# Reading a Nanobody Interface One Edit at a Time

Among the acids, small polar groups and greasy side chains of this target site stands a single lysine, the only basic residue in the patch. What should a binder place against it, and against its neighbours? The target is a DUF192 domain-containing protein from a Microthrixaceae bacterium, and the binder is a nanobody. Structures and outcomes alike are computed, not measured, so experiments could tell a different story about binding.

Target sequence: MAWLTRGGEVLASAEVALSRSERRKGLIGRTSLDGVFILEAKSVHTFGVRFPIDVAFCDSTGVVVRIVSMPRNRVCLPVWSAKTAIEAPQGAFHEWSLSEGDQLEIR

Starting binder sequence: QVQLAESGGGLVQPGGSLRLSCSASGGTDSIDAMGWYRQAPGKQRELVASIIMDRSGKTNYADSVKGRFTISRDNVEKRVYLEMNNLKPEDTAVYYCNARVLLRSYWGQGTQVTVSS

Folding the sequences together gives this model.
């Protein structure tokens, strides 16, 4: 079990997609998500995802460089500076006051 | 699991130089960035220098060390180095190697650098 943190403060539990099949499947088929889902990506899509999500993109140092709201059945424009995408249920990032420039870490 | 081992710390006079080395093992192909942090007694751990492990090799430095310290890497040997020149007493700290795999950080045990007359 992994935990998403900001400055040592735990924000959520985290699932990390480690394999190619986990990255491809993503959140497809799920009706909800507890915590966040994390994958190596510069873009995400919501085809087959049954609820809206918000996505935070981080660069190689863990800094948030873009946050997007994703309705179902969409693909976002690639974020070329990103290394990691963090997917969360819609509204979670607002609840945590997450913004561009925040430094994130998994522990 | 990425494991990091630092070396190269020691005692040096003001104006002197040291070279820190950090070797990484265990899953090193996935490392996105490496760097050096330091922690002086009574202070928070702070970034000293970082280097992105992609083709760009982009570096970043704390203002307090710009022009004096240089970070570099050896992708074949999976090592990162910190060349420290013109050392000052305020550089005295434990220096920690850091590696990032996606959002996960791995840390070495630290190496002491002491700058004193």
């Amino acid at each position: 079990m992994a935990w998403l943190t900001r400055g040592g403060e735990v924000l959520a539990s985290a699932e990390v997609a480690l394999s190619r099949s986990e990255r491809r499947k993503g959140l497809i088929g799920r009706t909800s998500l507890d915590g966040v889902f994390i994958l190596e990506a510069k873009s995400v899509h919501t085809f087959g995802v049954r609820f809206p999500i918000d996505v935070a993109f981080c660069d190689s140092t863990g800094v948030v460089v873009r946050i997007v709201s994703m309705p179902r059945n969409r693909v976002c424009l690639p974020v070329w500076s990103a290394k990691t995408a963090i997917e969360a249920p819609q509204g979670a990032f607002h609840e945590w006051s997450l913004s561009e420039g925040d430094q994130l870490e998994i522990r | 699991q990425v494991q990091l081992a630092e070396s190269g710390g020691g005692l040096v006079q003001p104006g002197g130089s040291l070279r820190l080395s950090c070797s990484a093992s265990g899953g090193t192909d996935s490392i996105d960035a490496m760097g050096w942090y330091r922690q002086a007694p009574g202070k928070q751990r702070e970034l000293v220098a970082s280097i992105i492990m992609d083709r760009s090799g982009k570096t970043n430095y704390a203002d307090s060390v710009k022009g004096r310290f240089t970070i570099s890497r050896d992708n074949v040997e999976k090592r990162v180095y910190l060349e420290m020149n013109n050392l000052k007493p305020e550089d005295t700290a434990v220096y920690y190697c850091n590696a990032r795999v996606l959002l996960r950080s791995y840390w070495g045990q630290g190496t002491q650098v002491t700058v004193s007359s």

Numbering runs sequentially along each chain. The target's lysine is Lys83. Near it in the site are the acids Glu40, Asp59 and Glu105, the polar Ser60, Thr61, Thr84 and Gln103, and the nonpolar Ile38, Ile86 and Ile106. The binder meets them mainly through its three variable loops, CDR1, CDR2 and CDR3. Each candidate below is judged against the running best, which at first is the starting design.

## 1. L103F

Leu103 sits in the binder's CDR3. The model finds no reliable placement for the starting design, so this residue's contacts cannot be stated. How would L103F change the binder's engagement with the target?

It is predicted to weaken engagement, and the starting design remains the running best. Phe103 has no dependable contacts to report either. Phenylalanine is bulkier than leucine and aromatic, which may suit this position less well, but no contact confirms that.

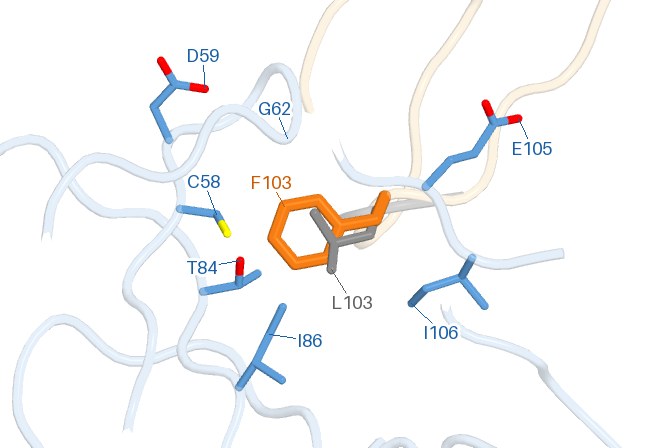
Close-up of L103F, with the old side chain in gray, the new one in orange and target residues, including Cys58, Gly62, Ile86 and Ile106, in blue. Here and below, any dashes link polar atoms that lie close in one sampled model; the description keeps to bonds found in a majority of the models.

## 2. R100K and L103F

This candidate pairs two CDR3 edits, R100K and L103F, on the starting design. The contacts of Arg100 and Leu103 are still unknown. We would like to know, if possible, whether the double variant should be considered a downgrade from the running best.

Yes, a predicted downgrade, so neither edit is kept. Again the model settles on no trustworthy arrangement. R100K preserves the positive charge, but its own effect cannot be separated from that of L103F.

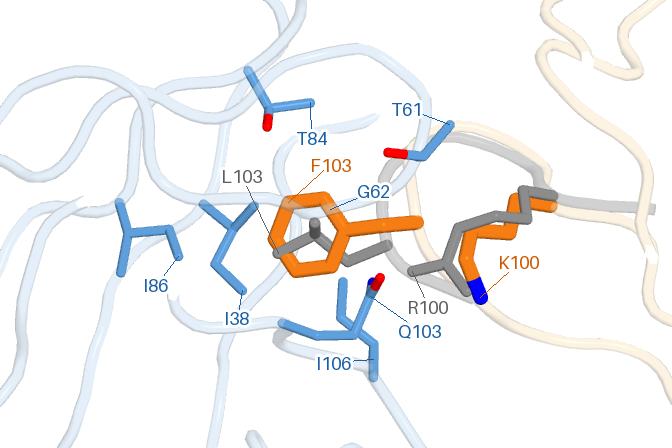
Close-up of R100K and L103F, with target residues including Thr61, Gly62, Gln103 and Ile106.

## 3. S50N

Ser50 lies in the binder's CDR2, and its contacts in the starting design are also unknown. Does S50N strengthen how the binder holds onto the target?

Yes, binding is predicted to get stronger, and S50N is carried forward. Asn50 makes only a light contact with the target's Thr61. Asparagine is larger than serine and still polar, which may help it reach that polar neighbour, though so slim a contact explains little.

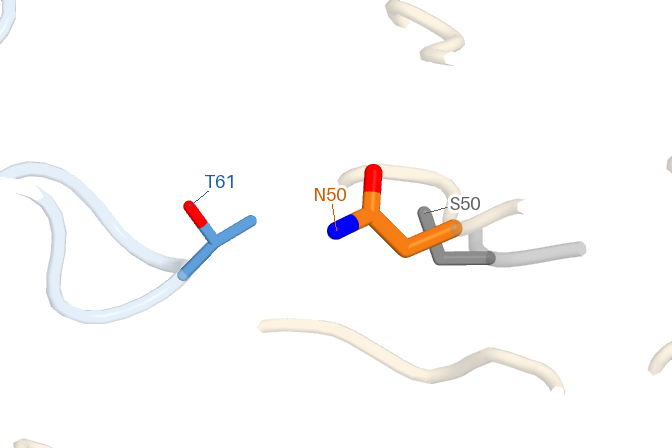
Close-up of S50N, with the target's Thr61.

## 4. D32G

In the new running best, the binder's Asp32, in CDR1, rests against the target's Ser60 and Lys83 and forms a salt bridge with Lys83. Can the D32G variant out-bind the running best?

No, it is predicted to fall short, and Asp32 stays. The model gives no reliable contacts for Gly32. Glycine has no side chain with which to answer the lysine's charge, and that is the likely reason for the loss.

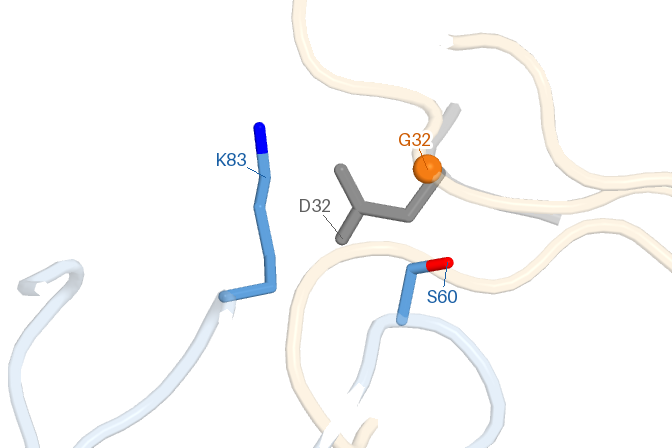
Close-up of D32G, with the target's Ser60 and Lys83.

## 5. I52S

The binder's Ile52, in CDR2, lies against the target's Ser60. Say we engineered I52S into the binder. Gain, loss, or no real change in binding?

A large gain, by prediction, and I52S joins the running best. Ser52 hydrogen-bonds to the target's Ser60. Around it, the binder's Asn50 now rests against Thr61, Asp54 hydrogen-bonds to Ser60 and Lys58 forms a salt bridge with Asp59, while Arg100 gives up its contacts with Thr61. A small polar side chain probably suits this polar stretch of the target better than a greasy one.

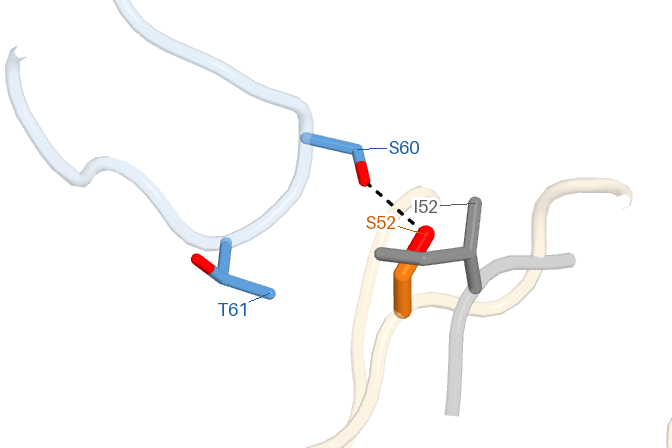
Close-up of I52S, with the target's Ser60 and Thr61.

## 6. R100V

The binder's Arg100, in CDR3, now hydrogen-bonds to the target's Gln103 and to the backbone of Leu104, and lies along Glu105. How would R100V change the binder's engagement with the target?

It is predicted to strengthen engagement, and R100V is carried forward. Yet Val100 only grazes the target's Ser60. Elsewhere, the binder's Leu103 gains contact with Thr84 but leaves Glu105, and Ser52 loses its hydrogen bond to Ser60. More contacts vanish than appear, so they do not explain the improvement.

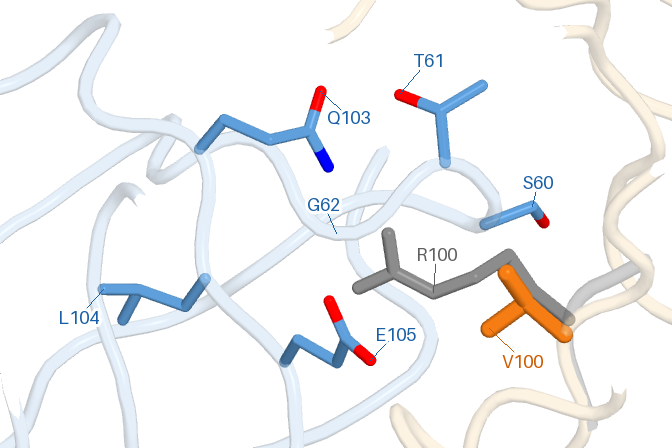
Close-up of R100V, with target residues including Ser60, Gln103, Leu104 and Glu105.

## 7. S105A

The binder's Ser105, in CDR3, hydrogen-bonds to the target's Glu105 and rests against it. We would like to know, if possible, whether the S105A variant should be considered a downgrade from the running best.

No, it is essentially a lateral move in the predictions, and the running best keeps its serine. Ala105 still touches the target's Glu105, and its backbone pairs with that of Ile106. The serine's hydrogen bond seems to add little here.

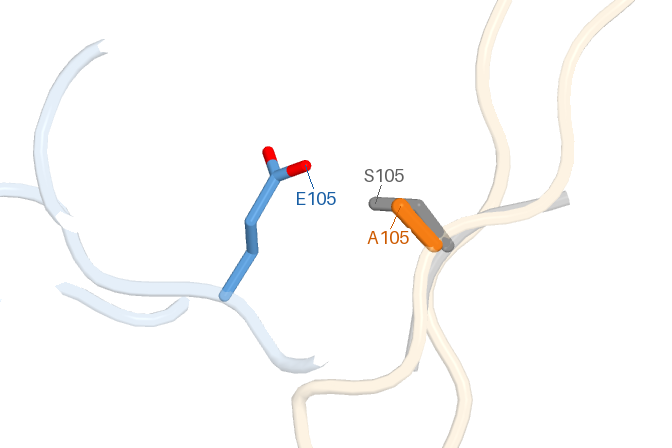
Close-up of S105A, with the target's Glu105.

## 8. D32E

The binder's Asp32 still holds its salt bridge with the target's Lys83 and its contact with Ser60. D32E keeps the negative charge but lengthens the side chain. Does it strengthen how the binder holds onto the target?

No, binding is predicted to get much weaker, and Asp32 stays. The model offers no dependable contacts for Glu32. Since the charge is unchanged, the extra length is the likelier problem.

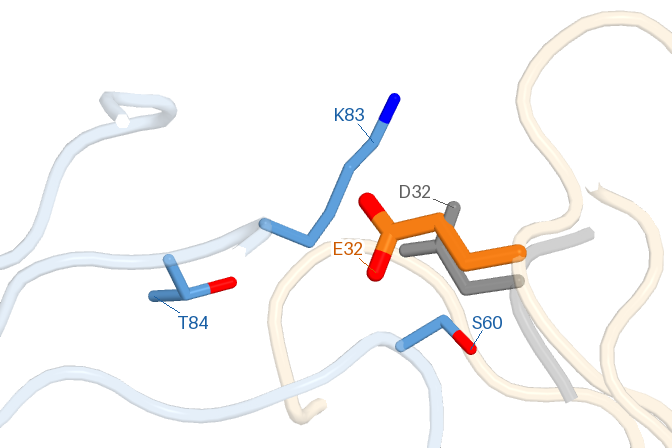
Close-up of D32E, with the target's Ser60, Lys83 and Thr84.

## 9. N50Q and L103T

Two edits arrive together. The binder's Asn50 rests against the target's Thr61 and hydrogen-bonds to Gln103. Its Leu103 touches Ile38, Gly62, Thr84, Ile86 and Ile106, and also shares a backbone hydrogen bond with Ile106. Can the variant with N50Q and L103T out-bind the running best?

No, it is predicted to fall far short, and neither edit is kept. No reliable contacts are available for Gln50 or Thr103. Threonine is smaller and more polar than leucine, a poor match for so many isoleucines, but the lengthened side chain at 50 may share the blame.

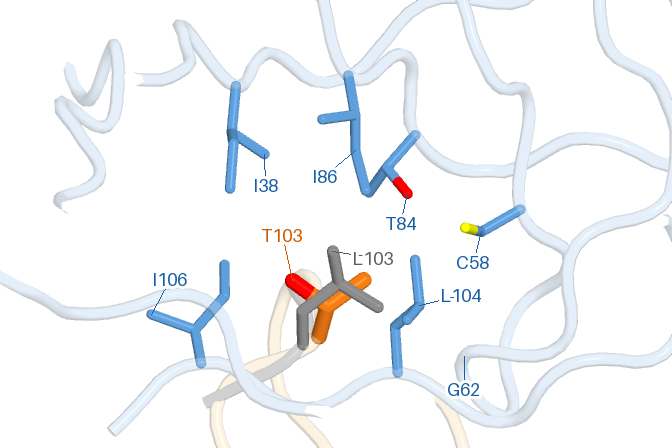
Close-up of L103T, with target residues including Ile38, Gly62, Ile86 and Ile106.

## 10. N50D

Here the binder's Asn50, with its contacts to the target's Thr61 and Gln103, is edited alone. Say we engineered N50D into the binder. Gain, loss, or no real change in binding?

A loss, according to the model, so Asn50 stays. Asp50 barely reaches the target's Thr61 and no longer bonds to Gln103. The binder's Ala33, Ser52 and Leu103 pick up contacts with Ser60 or Glu105, but Asp54 loses its bond to Ser60, Lys58 its salt bridge with Asp59, and Asn60 its bond to Thr61. The new negative charge, in a region that includes the target's Asp59, may be unwelcome.

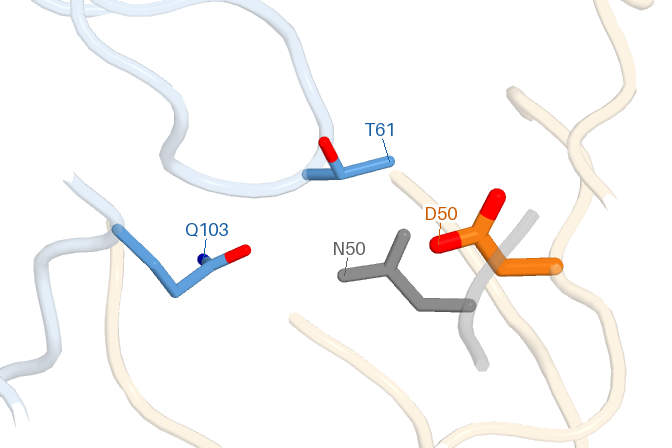
Close-up of N50D, with the target's Thr61 and Gln103.

## 11. D32T and R104E

The binder's Asp32 pairs with the target's Lys83, while its Arg104, in CDR3, only skims Ala2, Val16, Ile106 and Arg107. How would D32T and R104E together change the binder's engagement with the target?

They are predicted to weaken it greatly, and neither is kept. Thr32 remains against the target's Ser60 and Lys83, and both its backbone and its side chain hydrogen-bond to Ser60. Glu104 rests against Ile106, and the binder's Ser52 regains a bond to Ser60. What is missing is the salt bridge to Lys83, a plausible cause, though R104E also reverses a charge and the two cannot be separated.

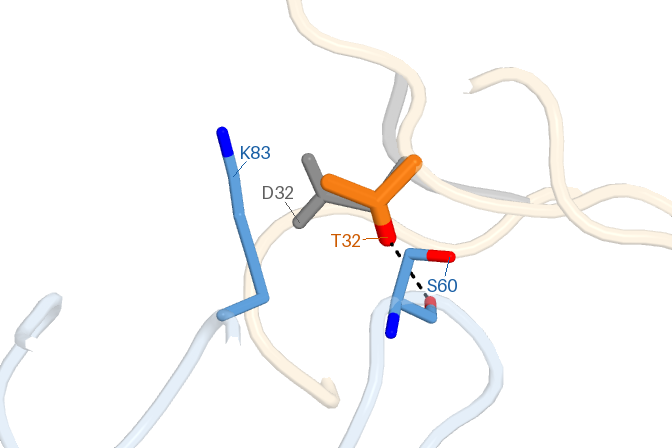
Close-up of D32T, with the target's Ser60 and Lys83.

## 12. L102G and S105A

The binder's Leu102, in CDR3, lies against the target's Glu40, Lys83 and Thr84. Ser105 bonds to Glu105, as before. We would like to know, if possible, whether the variant with L102G and S105A should be considered a downgrade from the running best.

Yes, a steep downgrade in the predictions, and both edits are dropped. Gly102 only brushes the target's Thr84 and Ile106. Ala105 keeps a backbone bond with Ile106, and the binder's Tyr37 and Ser52 gain bonds to Glu105 and Ser60. S105A alone made little difference on this same running best, so the loss of leucine's bulk is the likelier cause.

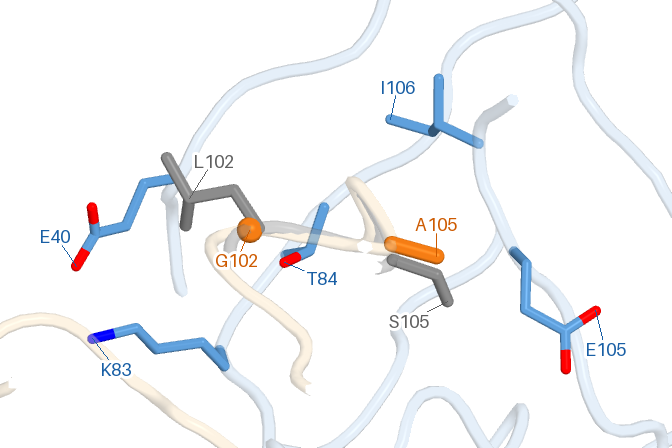
Close-up of L102G and S105A, with target residues including Glu40, Lys83, Thr84 and Glu105.

## 13. D32G, revisited

D32G returns, now on a running best that also carries I52S and R100V. The binder's Asp32 still has its salt bridge with the target's Lys83. Does D32G strengthen how the binder holds onto the target this time?

No, binding is again predicted to get weaker, and Asp32 stays. Gly32 offers a backbone hydrogen bond to the target's Ser60 but nothing to Lys83. The binder's Ala33, Ser52 and Leu103 gain contacts, while Asn50 loses both of its own and Asp54 its bond to Ser60. The missing charge remains the simplest explanation.

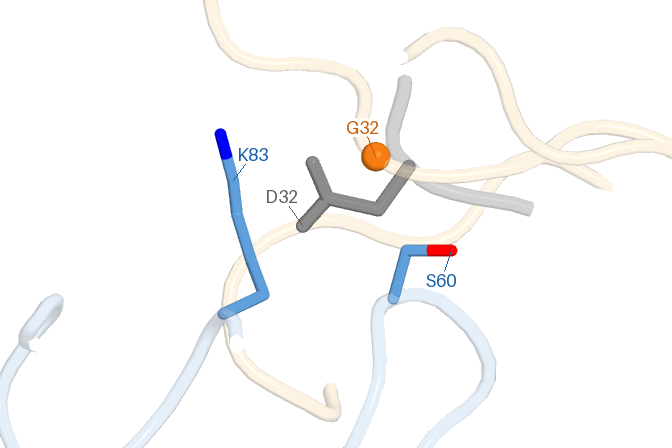
Close-up of D32G on the later running best, with the target's Ser60 and Lys83.

## 14. N50Y

The binder's Asn50 still touches the target's Thr61 and hydrogen-bonds to Gln103. Can the N50Y variant, with its large aromatic ring, out-bind the running best?

No, it is predicted to fall far short, and Asn50 stays. Tyr50 keeps no lasting contact with the target. The binder's Asp54, Lys58 and Asn60 also lose their bonds to Ser60, Asp59 and Thr61, while Ser52 and Leu103 gain contacts with Ser60 and Glu105. Tyrosine is probably too bulky for this spot.

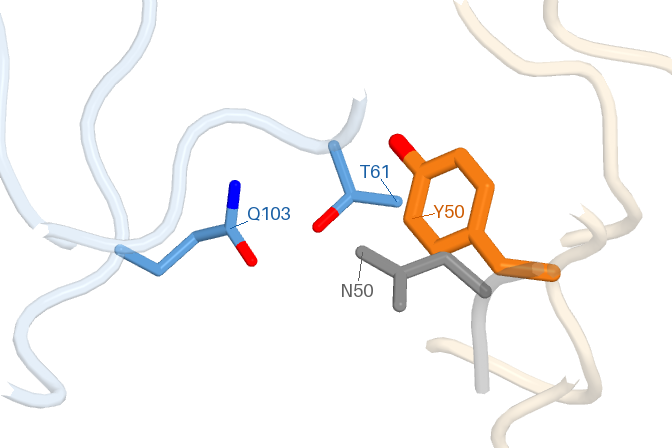
Close-up of N50Y, with the target's Thr61 and Gln103.

## 15. D54Y

The binder's Asp54, in CDR2, hydrogen-bonds to the target's Ser60. Say we engineered D54Y into the binder. Gain, loss, or no real change in binding?

A loss, by prediction, so Asp54 stays. Tyr54 actually lies against both Ser60 and Lys83 of the target and hydrogen-bonds to Lys83, and the binder's Ser52 gains a bond to Ser60. On contacts alone this looks like an improvement, so they do not explain the result.

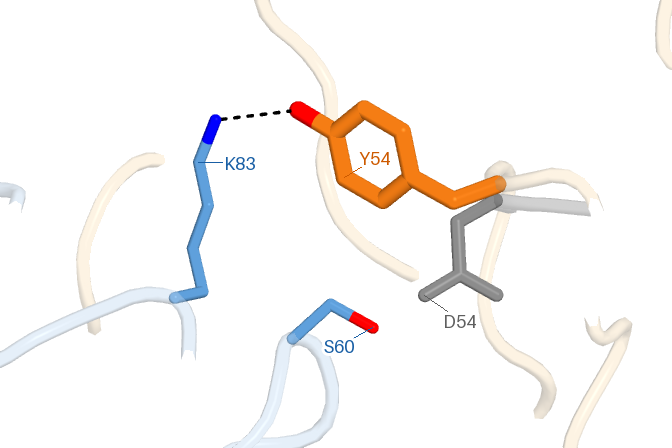
Close-up of D54Y, with the target's Ser60 and Lys83.

## 16. K58T and V101I

The binder's Lys58, in CDR2, forms a salt bridge with the target's Asp59. Val101, in CDR3, has no lasting contact with the target. How would K58T and V101I together change the binder's engagement?

They are predicted to strengthen it, and both are carried forward. Thr58 only grazes the target's Asp59 and Thr61, and Ile101 touches nothing steadily. A salt bridge is gone and little visibly replaces it, so the contacts do not account for the gain, nor can it be assigned to either edit.

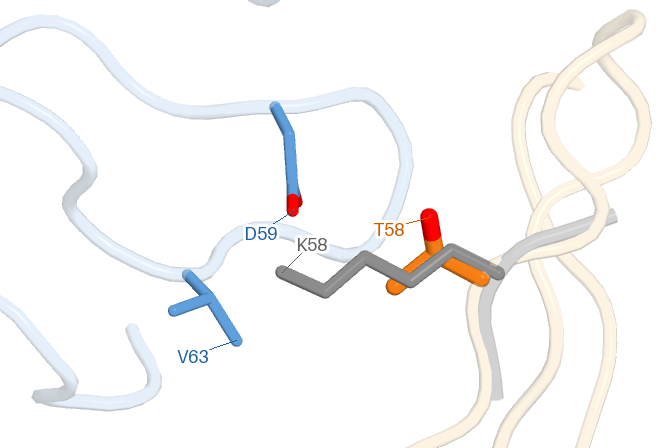
Close-up of K58T, with the target's Asp59 and Val63.

## 17. S52K

In the updated running best, the binder's Ser52 makes only light contact with the target's Ser60 and Thr61. We would like to know, if possible, whether the S52K variant should be considered a downgrade.

Yes, a severe one in the predictions, and Ser52 stays. Lys52 does lie against the target's Asp59 and Thr61 and forms a salt bridge with Asp59. Meanwhile the binder's Leu47 and Asn50 lose their contacts with Gln103, and Asp54 its bond to Ser60. The longer side chain may gain its partner at the neighbours' expense.

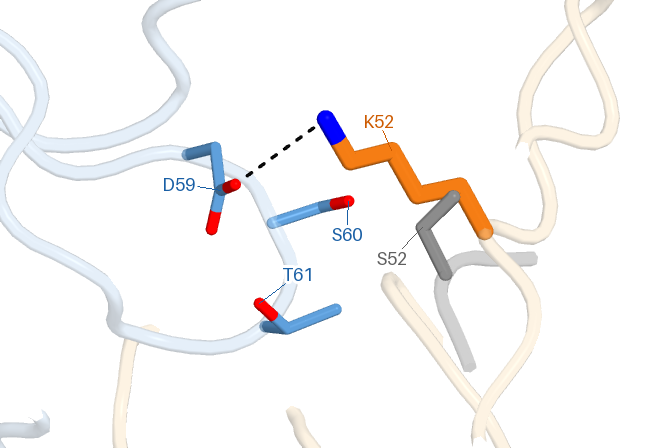
Close-up of S52K, with the target's Asp59, Ser60 and Thr61.

## 18. L102K

The binder's Leu102 still lies against the target's Glu40, Lys83 and Thr84. Does L102K strengthen how the binder holds onto the target?

No, binding is predicted to get much weaker, and Leu102 stays. Lys102 keeps only its contact with the target's Glu40, and the neighbouring Leu103 of the binder loses Ile38, Gly62 and Ile86. A second positive charge close to the target's Lys83 is probably unfavorable.

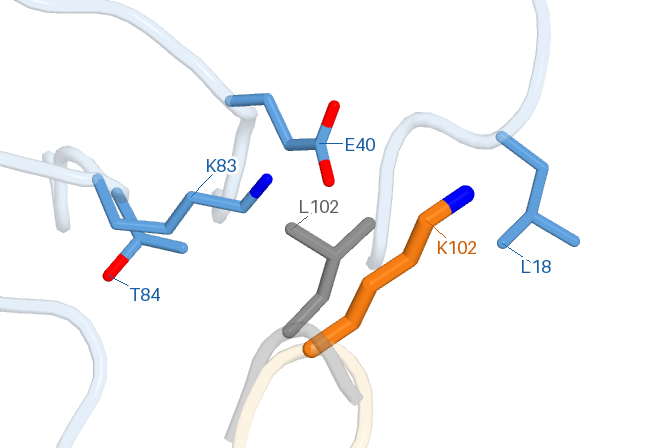
Close-up of L102K, with target residues including Glu40, Lys83 and Thr84.

## The design that remains

The overall best is the candidate that added K58T and V101I to S50N, I52S and R100V. It is predicted to be far better than the starting design, and the model now places it with confidence.

Final binder sequence: QVQLAESGGGLVQPGGSLRLSCSASGGTDSIDAMGWYRQAPGKQRELVANISMDRSGTTNYADSVKGRFTISRDNVEKRVYLEMNNLKPEDTAVYYCNAVILLRSYWGQGTQVTVSS

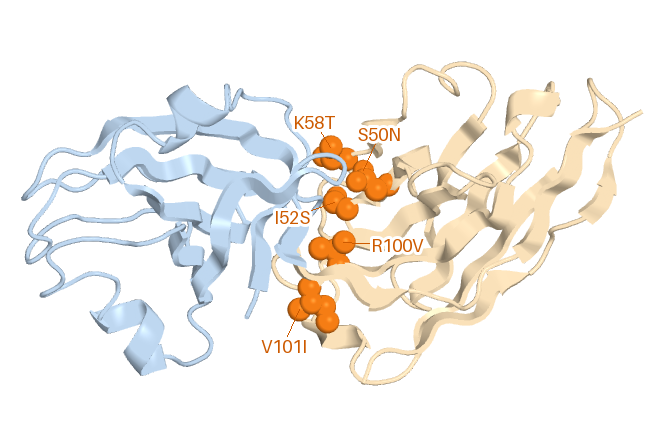
The whole final complex, with the target in pale blue, the binder in pale orange and the side chains that differ from the start as orange spheres.

## What this target wants from a binder

The predictions favor an aspartate at binder position 32, facing the target's Lys83. Glycine, which has no charge, and glutamate, which is longer, both score as losses there; threonine does too, though only alongside R104E. Charge and length both seem to matter.

In CDR2, position 50 favors asparagine, which meets the target's Thr61 and Gln103. Aspartate and tyrosine each weaken predicted binding, and glutamine was tried only with L103T. Position 52 favors a small polar serine over isoleucine or lysine, even though lysine finds a salt bridge. Aspartate is favored over tyrosine at 54.

In CDR3, the predictions favor leucine at 102, beside the target's Glu40, Lys83 and Thr84. Lysine is much worse, and glycine probably is too. Leucine also looks best at 103, among the target's isoleucines, but the evidence is thinner: phenylalanine was tested before any reliable structure existed, and threonine only with N50Q. Valine is favored over arginine at 100, for reasons the contacts do not show, while position 105 accepts serine or alanine about equally.

The broader caution is to avoid judging an edit by the contacts it adds. Lysine at 52 and tyrosine at 54 both gain partners yet are predicted to lose, whereas R100V, and K58T together with V101I, give up visible bonds and are predicted to gain. What the predictions favor is a matched set: an acid for the lysine, compact polar groups for the polar stretch, and leucines for the greasy strands.